# Reading side-chain replacements in a minibinder for a Mariprofundus chemoreceptor domain

The target is the chemotaxis methyl-accepting receptor HlyB-like 4HB MCP domain-containing protein from Mariprofundus sp. EBB-1.

Target sequence: MFGALKLKQKVFASFFIVGLFATAIAGHSYYSFDNVLNNFKGFVDFSNRAQVNLELVRNVSEIQRQALIYTYEGHQSAAEQVHTLYDGMRLTLHGGENLESVHADLIRKHLQSYMQAFEQLQKQRDLQPS

Starting binder: MADEDRTRNDDDLDRLRRKLGSKIEDLEEPLLEFFDDDDEEAREFFRQAMEQNDGDNEAELRAIRARKRR

Nothing here has been measured: all structures and outcomes are computed predictions.

## 1. Binder Leu16 and Leu27

Alanine in place of Leu16, with histidine in place of Leu27, is predicted to impair binding. The leucines lie along the binder's first helix, Leu16 against target Leu121 and Gln124, and Leu27 against Ile107, His110 and Leu111. The mutant cannot be placed reliably, but shrinking one side chain and making the other polar plausibly costs hydrophobic packing.

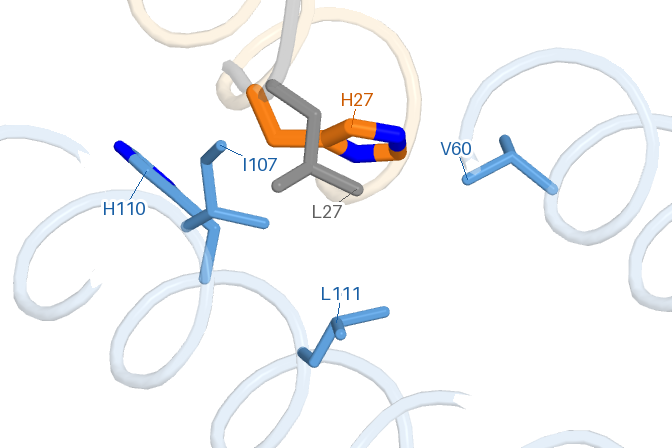
Histidine in place of Leu27 near target Val60, Ile107, His110 and Leu111, with the old side chain gray, the new one orange and target residues blue. The close-ups each come from a single predicted structure, whose polar contacts are dashed; the discussion ignores those that don't recur across predictions.

## 2. Binder Phe35 and Asn57

With alanine in place of Phe35 and phenylalanine in place of Asn57, predicted binding is compromised. Phe35, in the loop, rests on target Asn53, while Asn57, in the second helix, only grazes the target. No dependable complex emerges, so either replacement could be responsible.

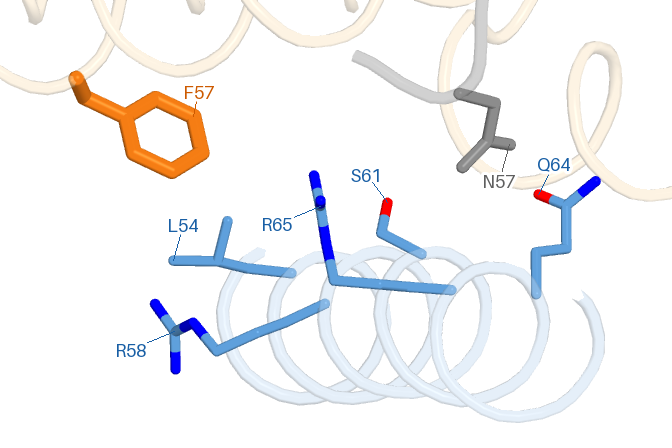
Phenylalanine in place of Asn57, laid onto the earlier pose, near target Ser61, Gln64 and Arg65.

## 3. Binder Lys68

Benchmarked against the current lead, still the starting binder, leucine in place of Lys68 ranks lower for predicted binding. This lysine near the binder's end only brushes target Tyr72, and the mutant's pose is uncertain, so the contacts don't explain the loss.

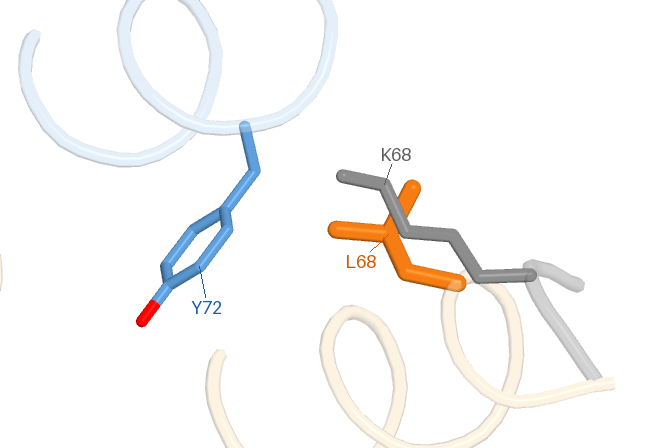
Leucine in place of Lys68 beside target Tyr72.

## 4. Binder Phe34

The binder gets threonine in place of Phe34, and what follows is enhanced predicted binding. At the end of the first helix, phenylalanine packs against target Asn53, Leu99 and His103. Threonine keeps Leu99 and hydrogen-bonds to Asn53 through both backbone and side chain, suggesting that a small polar residue suits this partly polar spot.

Binder Asp39 also gains a salt bridge to target Arg49, although Leu31 and Glu33 each lose a hydrogen bond. This mutant becomes the current lead.

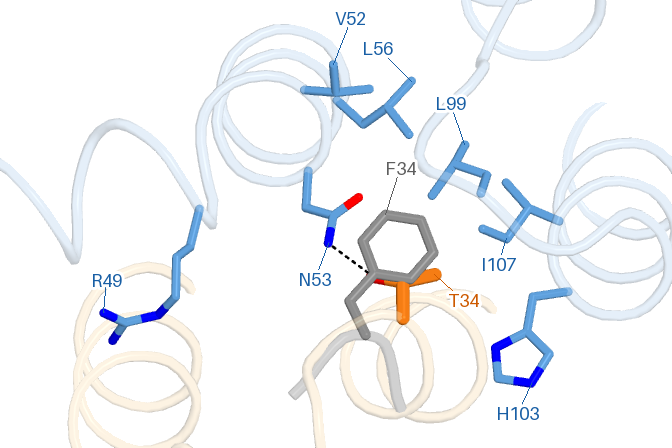
Threonine in place of Phe34 among target Arg49, Asn53, Leu99 and His103.

## 5. Binder Lys19 and Ala42

With isoleucine in place of Lys19 and valine in place of Ala42, predicted affinity decreases. In the current lead, Lys19 lies against target Ala117 and Ala42 against target Phe46. Both newcomers are branched near the backbone and less helix-friendly, but without a trustworthy pose the cause stays open.

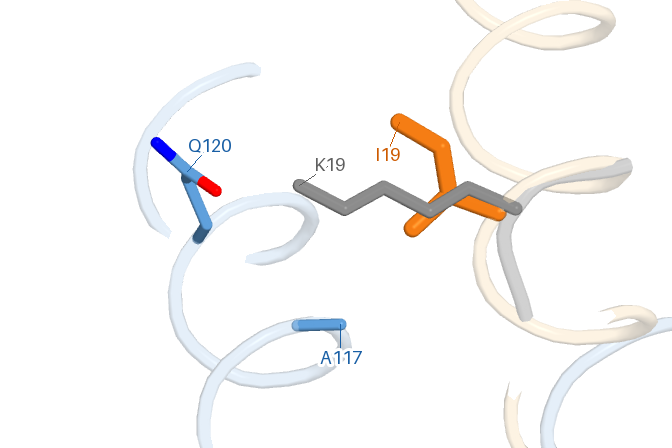
Isoleucine in place of Lys19 near target Ala117 and Gln120.

## 6. Binder Phe45

With tyrosine in place of Phe45, the modelled hold on the target is essentially unchanged. Phenylalanine packs against target Phe46 and Leu54, whereas tyrosine just skims Phe46. That packing seems to contribute little, and the current lead stays.

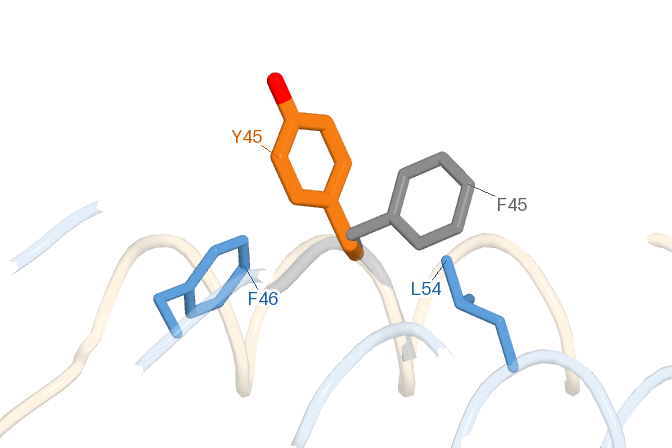
Tyrosine in place of Phe45 near target Phe46 and Leu54.

## 7. Binder Gly21 and Leu31

Isoleucine in place of Gly21, with valine in place of Leu31, is expected to impair binding. Position 21 hardly meets target Gln64 either way. Leu31 reaches target Leu56, while the shorter valine settles against Asn53 and Ile107 instead. Binder Thr34 loses its backbone hydrogen bond, and Glu60 its salt bridge to target Arg65. These losses may outweigh the new contacts, which include a salt bridge from binder Asp36 to target Arg49.

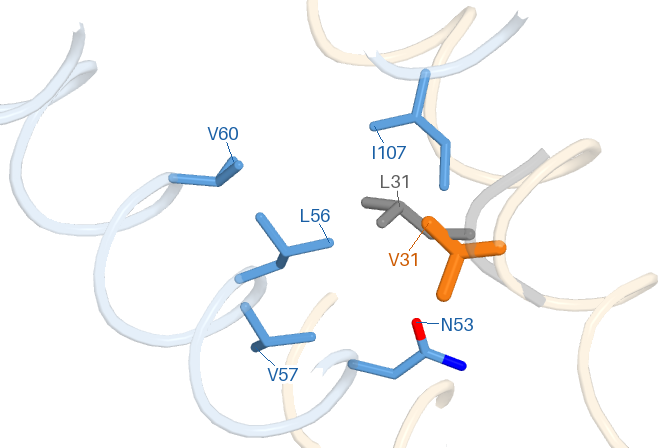
Valine in place of Leu31 among target Asn53, Leu56 and Ile107.

## 8. Binder Asn9 and Lys19

If threonine went in place of Asn9 and valine in place of Lys19, binding would probably be about the same. Asn9 only grazes target Gln124 and Gln128, and threonine makes no lasting contact. Valine retains a trace of the lysine's contact with target Ala117. Its apparent tolerance argues against blaming branching at position 19 alone for mutant 5.

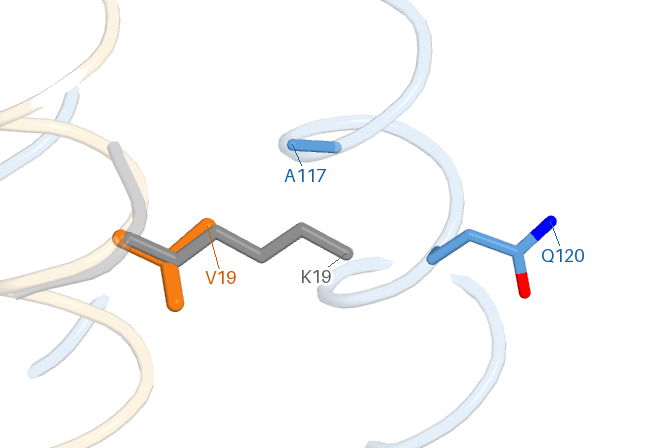
Valine in place of Lys19 near target Ala117 and Gln120.

## 9. Binder Leu13 and Arg67

Benchmarked against the current lead, phenylalanine in place of Leu13 with glutamine in place of Arg67 ranks lower for predicted binding. Leu13 sits on target Thr71, and Arg67 forms a salt bridge with target Glu73. The mutant's placement is unreliable, so crowding by the ring and loss of the charge are both only candidate explanations.

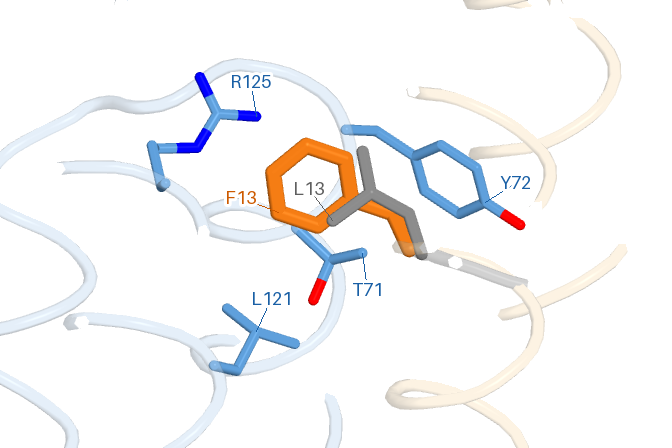
Phenylalanine in place of Leu13 among target Thr71, Tyr72, Leu121 and Arg125.

## 10. Binder Asn57

The binder gets histidine in place of Asn57, with no net effect predicted. In the current lead, the asparagine hydrogen-bonds to target Gln64. Histidine trades that for packing on target Leu68, apparently an even exchange, and is not kept.

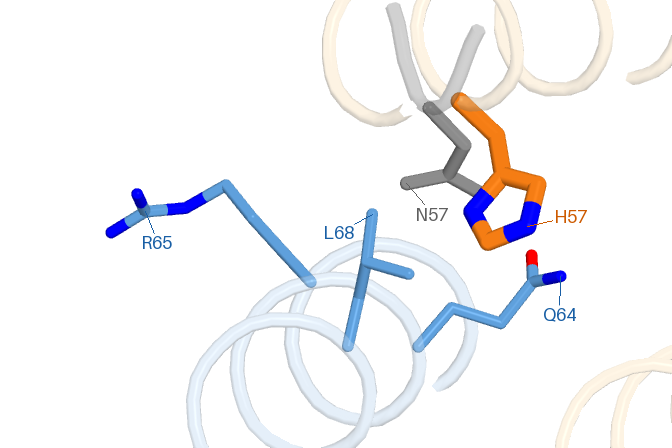
Histidine in place of Asn57 near target Gln64, Arg65 and Leu68.

## 11. Binder Ala42 and Arg67

With phenylalanine in place of Ala42 and tyrosine in place of Arg67, predicted affinity falls sharply. One replacement adds bulk where alanine already touches target Phe46, and the other removes the charge paired with target Glu73. Both could matter, but there is no credible pose to inspect.

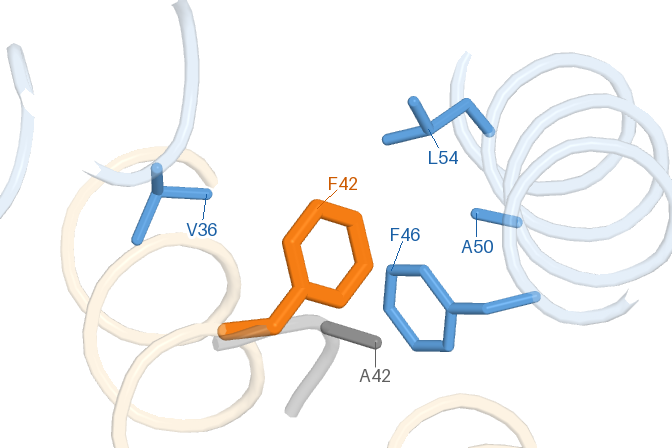
Phenylalanine in place of Ala42 near target Phe46, Ala50 and Leu54.

## 12. Binder Asp12 and Phe46

With asparagine in place of Asp12 and valine in place of binder Phe46, the modelled hold barely changes. Asp12 brushes target Gln124, and the phenylalanine packs on target Val57. Neither newcomer keeps a steady contact, so those interactions look dispensable here. The current lead stays.

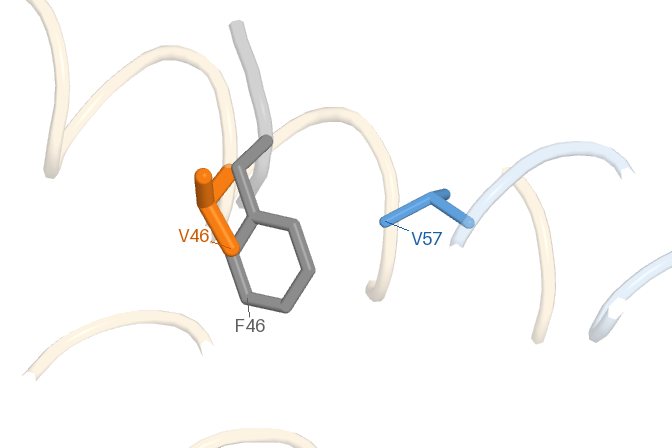
Valine in place of binder Phe46 near target Val57.

## 13. Binder Lys23 and Arg65

Glutamate in place of Lys23, with lysine in place of binder Arg65, is not expected to move binding. Lys23 hydrogen-bonds to target Ser113. Glutamate bonds to His110 instead and still lies along Ser113 and Tyr114, which may explain why reversing the charge is tolerated. Position 65 only skims target Tyr72 either way. Neither replacement is kept.

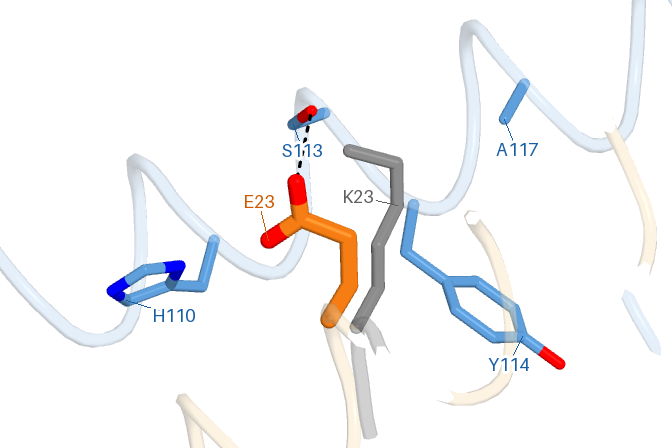
Glutamate in place of Lys23 near target His110, Ser113, Tyr114 and Ala117.

## 14. Binder Asn9 and Ile64

If tryptophan went in place of Asn9 and arginine in place of Ile64, binding would probably improve. Where asparagine hardly touches, tryptophan spreads across target Gln124, Arg125, Leu127, Gln128 and Pro129, and hydrogen-bonds to the Gln124 backbone. Arginine exchanges isoleucine's packing on target Leu68, Tyr72 and Glu73 for a salt bridge to Glu73.

The broad ring and the charge pair may both help, though their shares cannot be separated. Both go into the current lead.

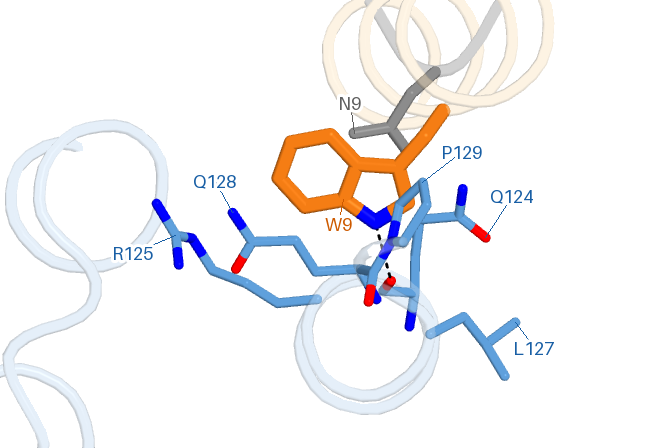
Tryptophan in place of Asn9 beside target Gln124, Arg125, Leu127, Gln128 and Pro129.

## 15. Binder Arg17 and Leu61

Benchmarked against the current lead, leucine in place of Arg17 with asparagine in place of Leu61 ranks far lower for predicted binding. Arg17 lies across target Leu68, Thr71 and Tyr72 and hydrogen-bonds to the tyrosine, while Leu61 meets Leu68 from the other helix. The mutant's pose is unresolved, but it plausibly weakens both helices' grip on one patch.

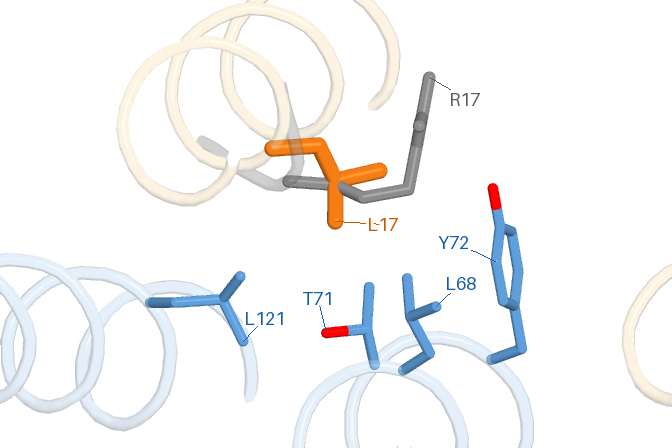
Leucine in place of Arg17 near target Leu68, Thr71 and Tyr72.

## 16. Binder Asp26 and Arg65

The binder gets phenylalanine in place of Asp26 and alanine in place of its Arg65, with no net effect predicted. Position 26 rests on target His110 before and after, and position 65 remains marginal at target Tyr72. The ring finds no additional partner, and the current lead stays.

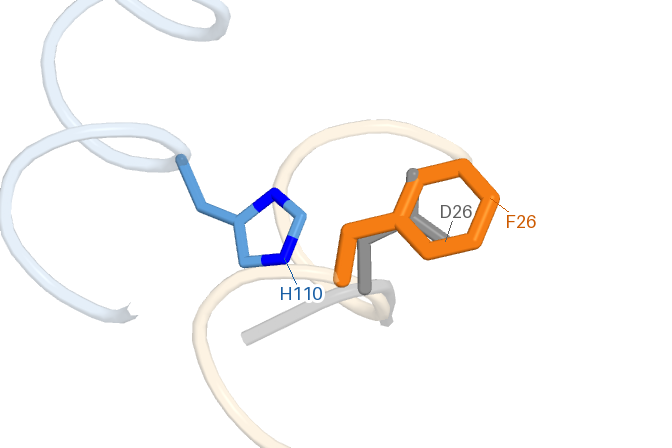
Phenylalanine in place of Asp26 beside target His110.

## 17. Binder Leu16 and Pro30

With lysine in place of Leu16 and alanine in place of Pro30, predicted affinity increases greatly. Lysine keeps leucine's contacts with target Gln120, Leu121 and Gln124, probably through its long hydrocarbon stem. Proline touches target Leu106, while alanine also reaches Ile107 and His110. Binder Glu60 also regains its salt bridge to target Arg65.

Removing proline restores a backbone NH and may let the first helix seat better, but neither replacement is tested alone. Both join the current lead.

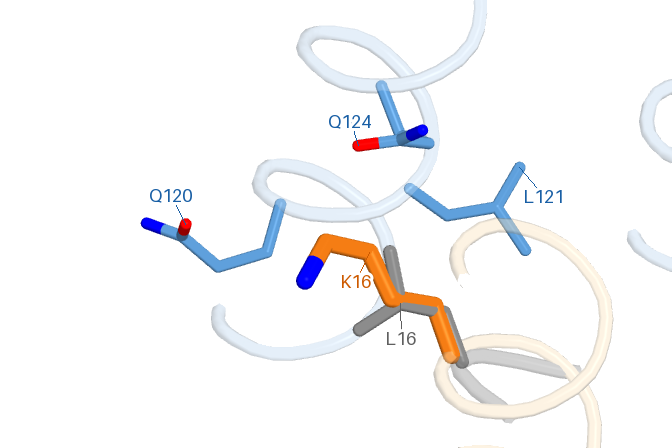
Lysine in place of Leu16 near target Gln120, Leu121 and Gln124.

## 18. Binder Asp38

With leucine in place of Asp38, the modelled hold loosens. The loop aspartate has no steady target partner, whereas leucine reaches target Phe46. However, binder Thr34 loses a hydrogen bond to target Asn53, and binder Asp26 and Ala30 lose packing. The new contact may come at the expense of the first helix's fit.

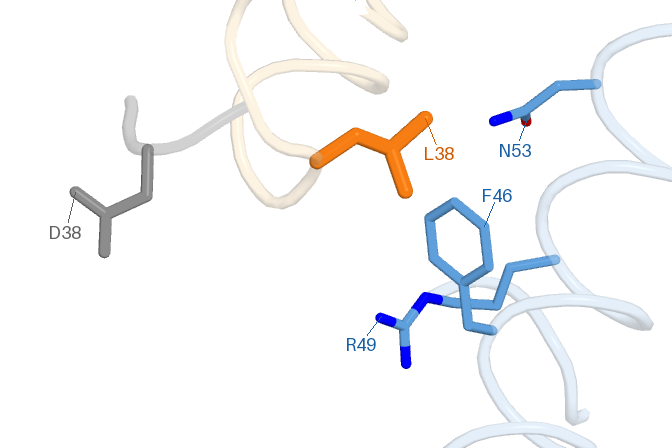
Leucine in place of Asp38 near target Phe46, Arg49 and Asn53, with the old binder laid onto the new pose.

## 19. Binder Ala42

Phenylalanine in place of Ala42, this time alone, is predicted to impair binding. Alanine has no lasting contact in the current lead, and the ring adds packing on target Phe46, so the contacts don't explain the decline. It does suggest that this replacement contributed to mutant 11's result.

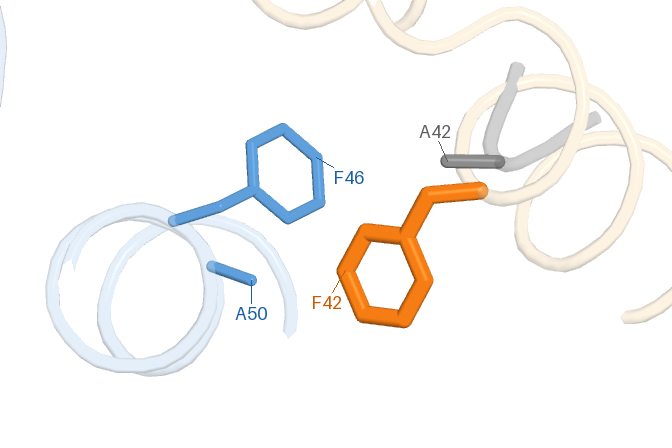
Phenylalanine in place of Ala42 near target Phe46 and Ala50.

## What the target wants

Mutant 17 is the best design, with far better predicted binding than the start and a confidently modelled interface. It carries Trp9, Lys16, Ala30, Thr34 and Arg64.

Final binder: MADEDRTRWDDDLDRKRRKLGSKIEDLEEALLETFDDDDEEAREFFRQAMEQNDGDNEAELRARRARKRR

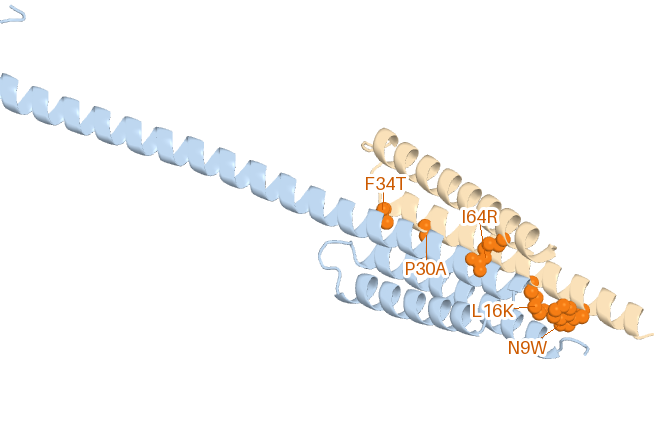
The final complex, with the target pale blue, the binder pale orange and side chains that differ from the start as orange spheres.

The predictions favor an unbroken first helix with a hydrophobic face. Binder Leu13, Leu20, Ile24, Leu27 and Leu31 cover a strip that includes target Leu56, Val60, Ile107, Tyr114 and Leu121, though this rests more on contacts than on individual replacements. Along that helix, the favored combination is a large aromatic at 9, a long side chain at 16, alanine at 30 and a small hydrogen-bonding residue at 34 facing target Asn53.

Around target Leu68 and Tyr72, the predictions favor keeping binder Arg17 and Leu61, with a positive charge at 64 for target Glu73 and a negative one at 60 for target Arg65. Binder positions 12, 23, 26, 45, 46, 57 and 65 tolerate at least one alternative.

They disfavor leucine at binder position 38 and phenylalanine at 42, even though both reach target Phe46, as well as leucine at 68. Mutants that shorten Leu31, make Leu27 polar or remove Arg67 also fare worse, though each carries a second replacement.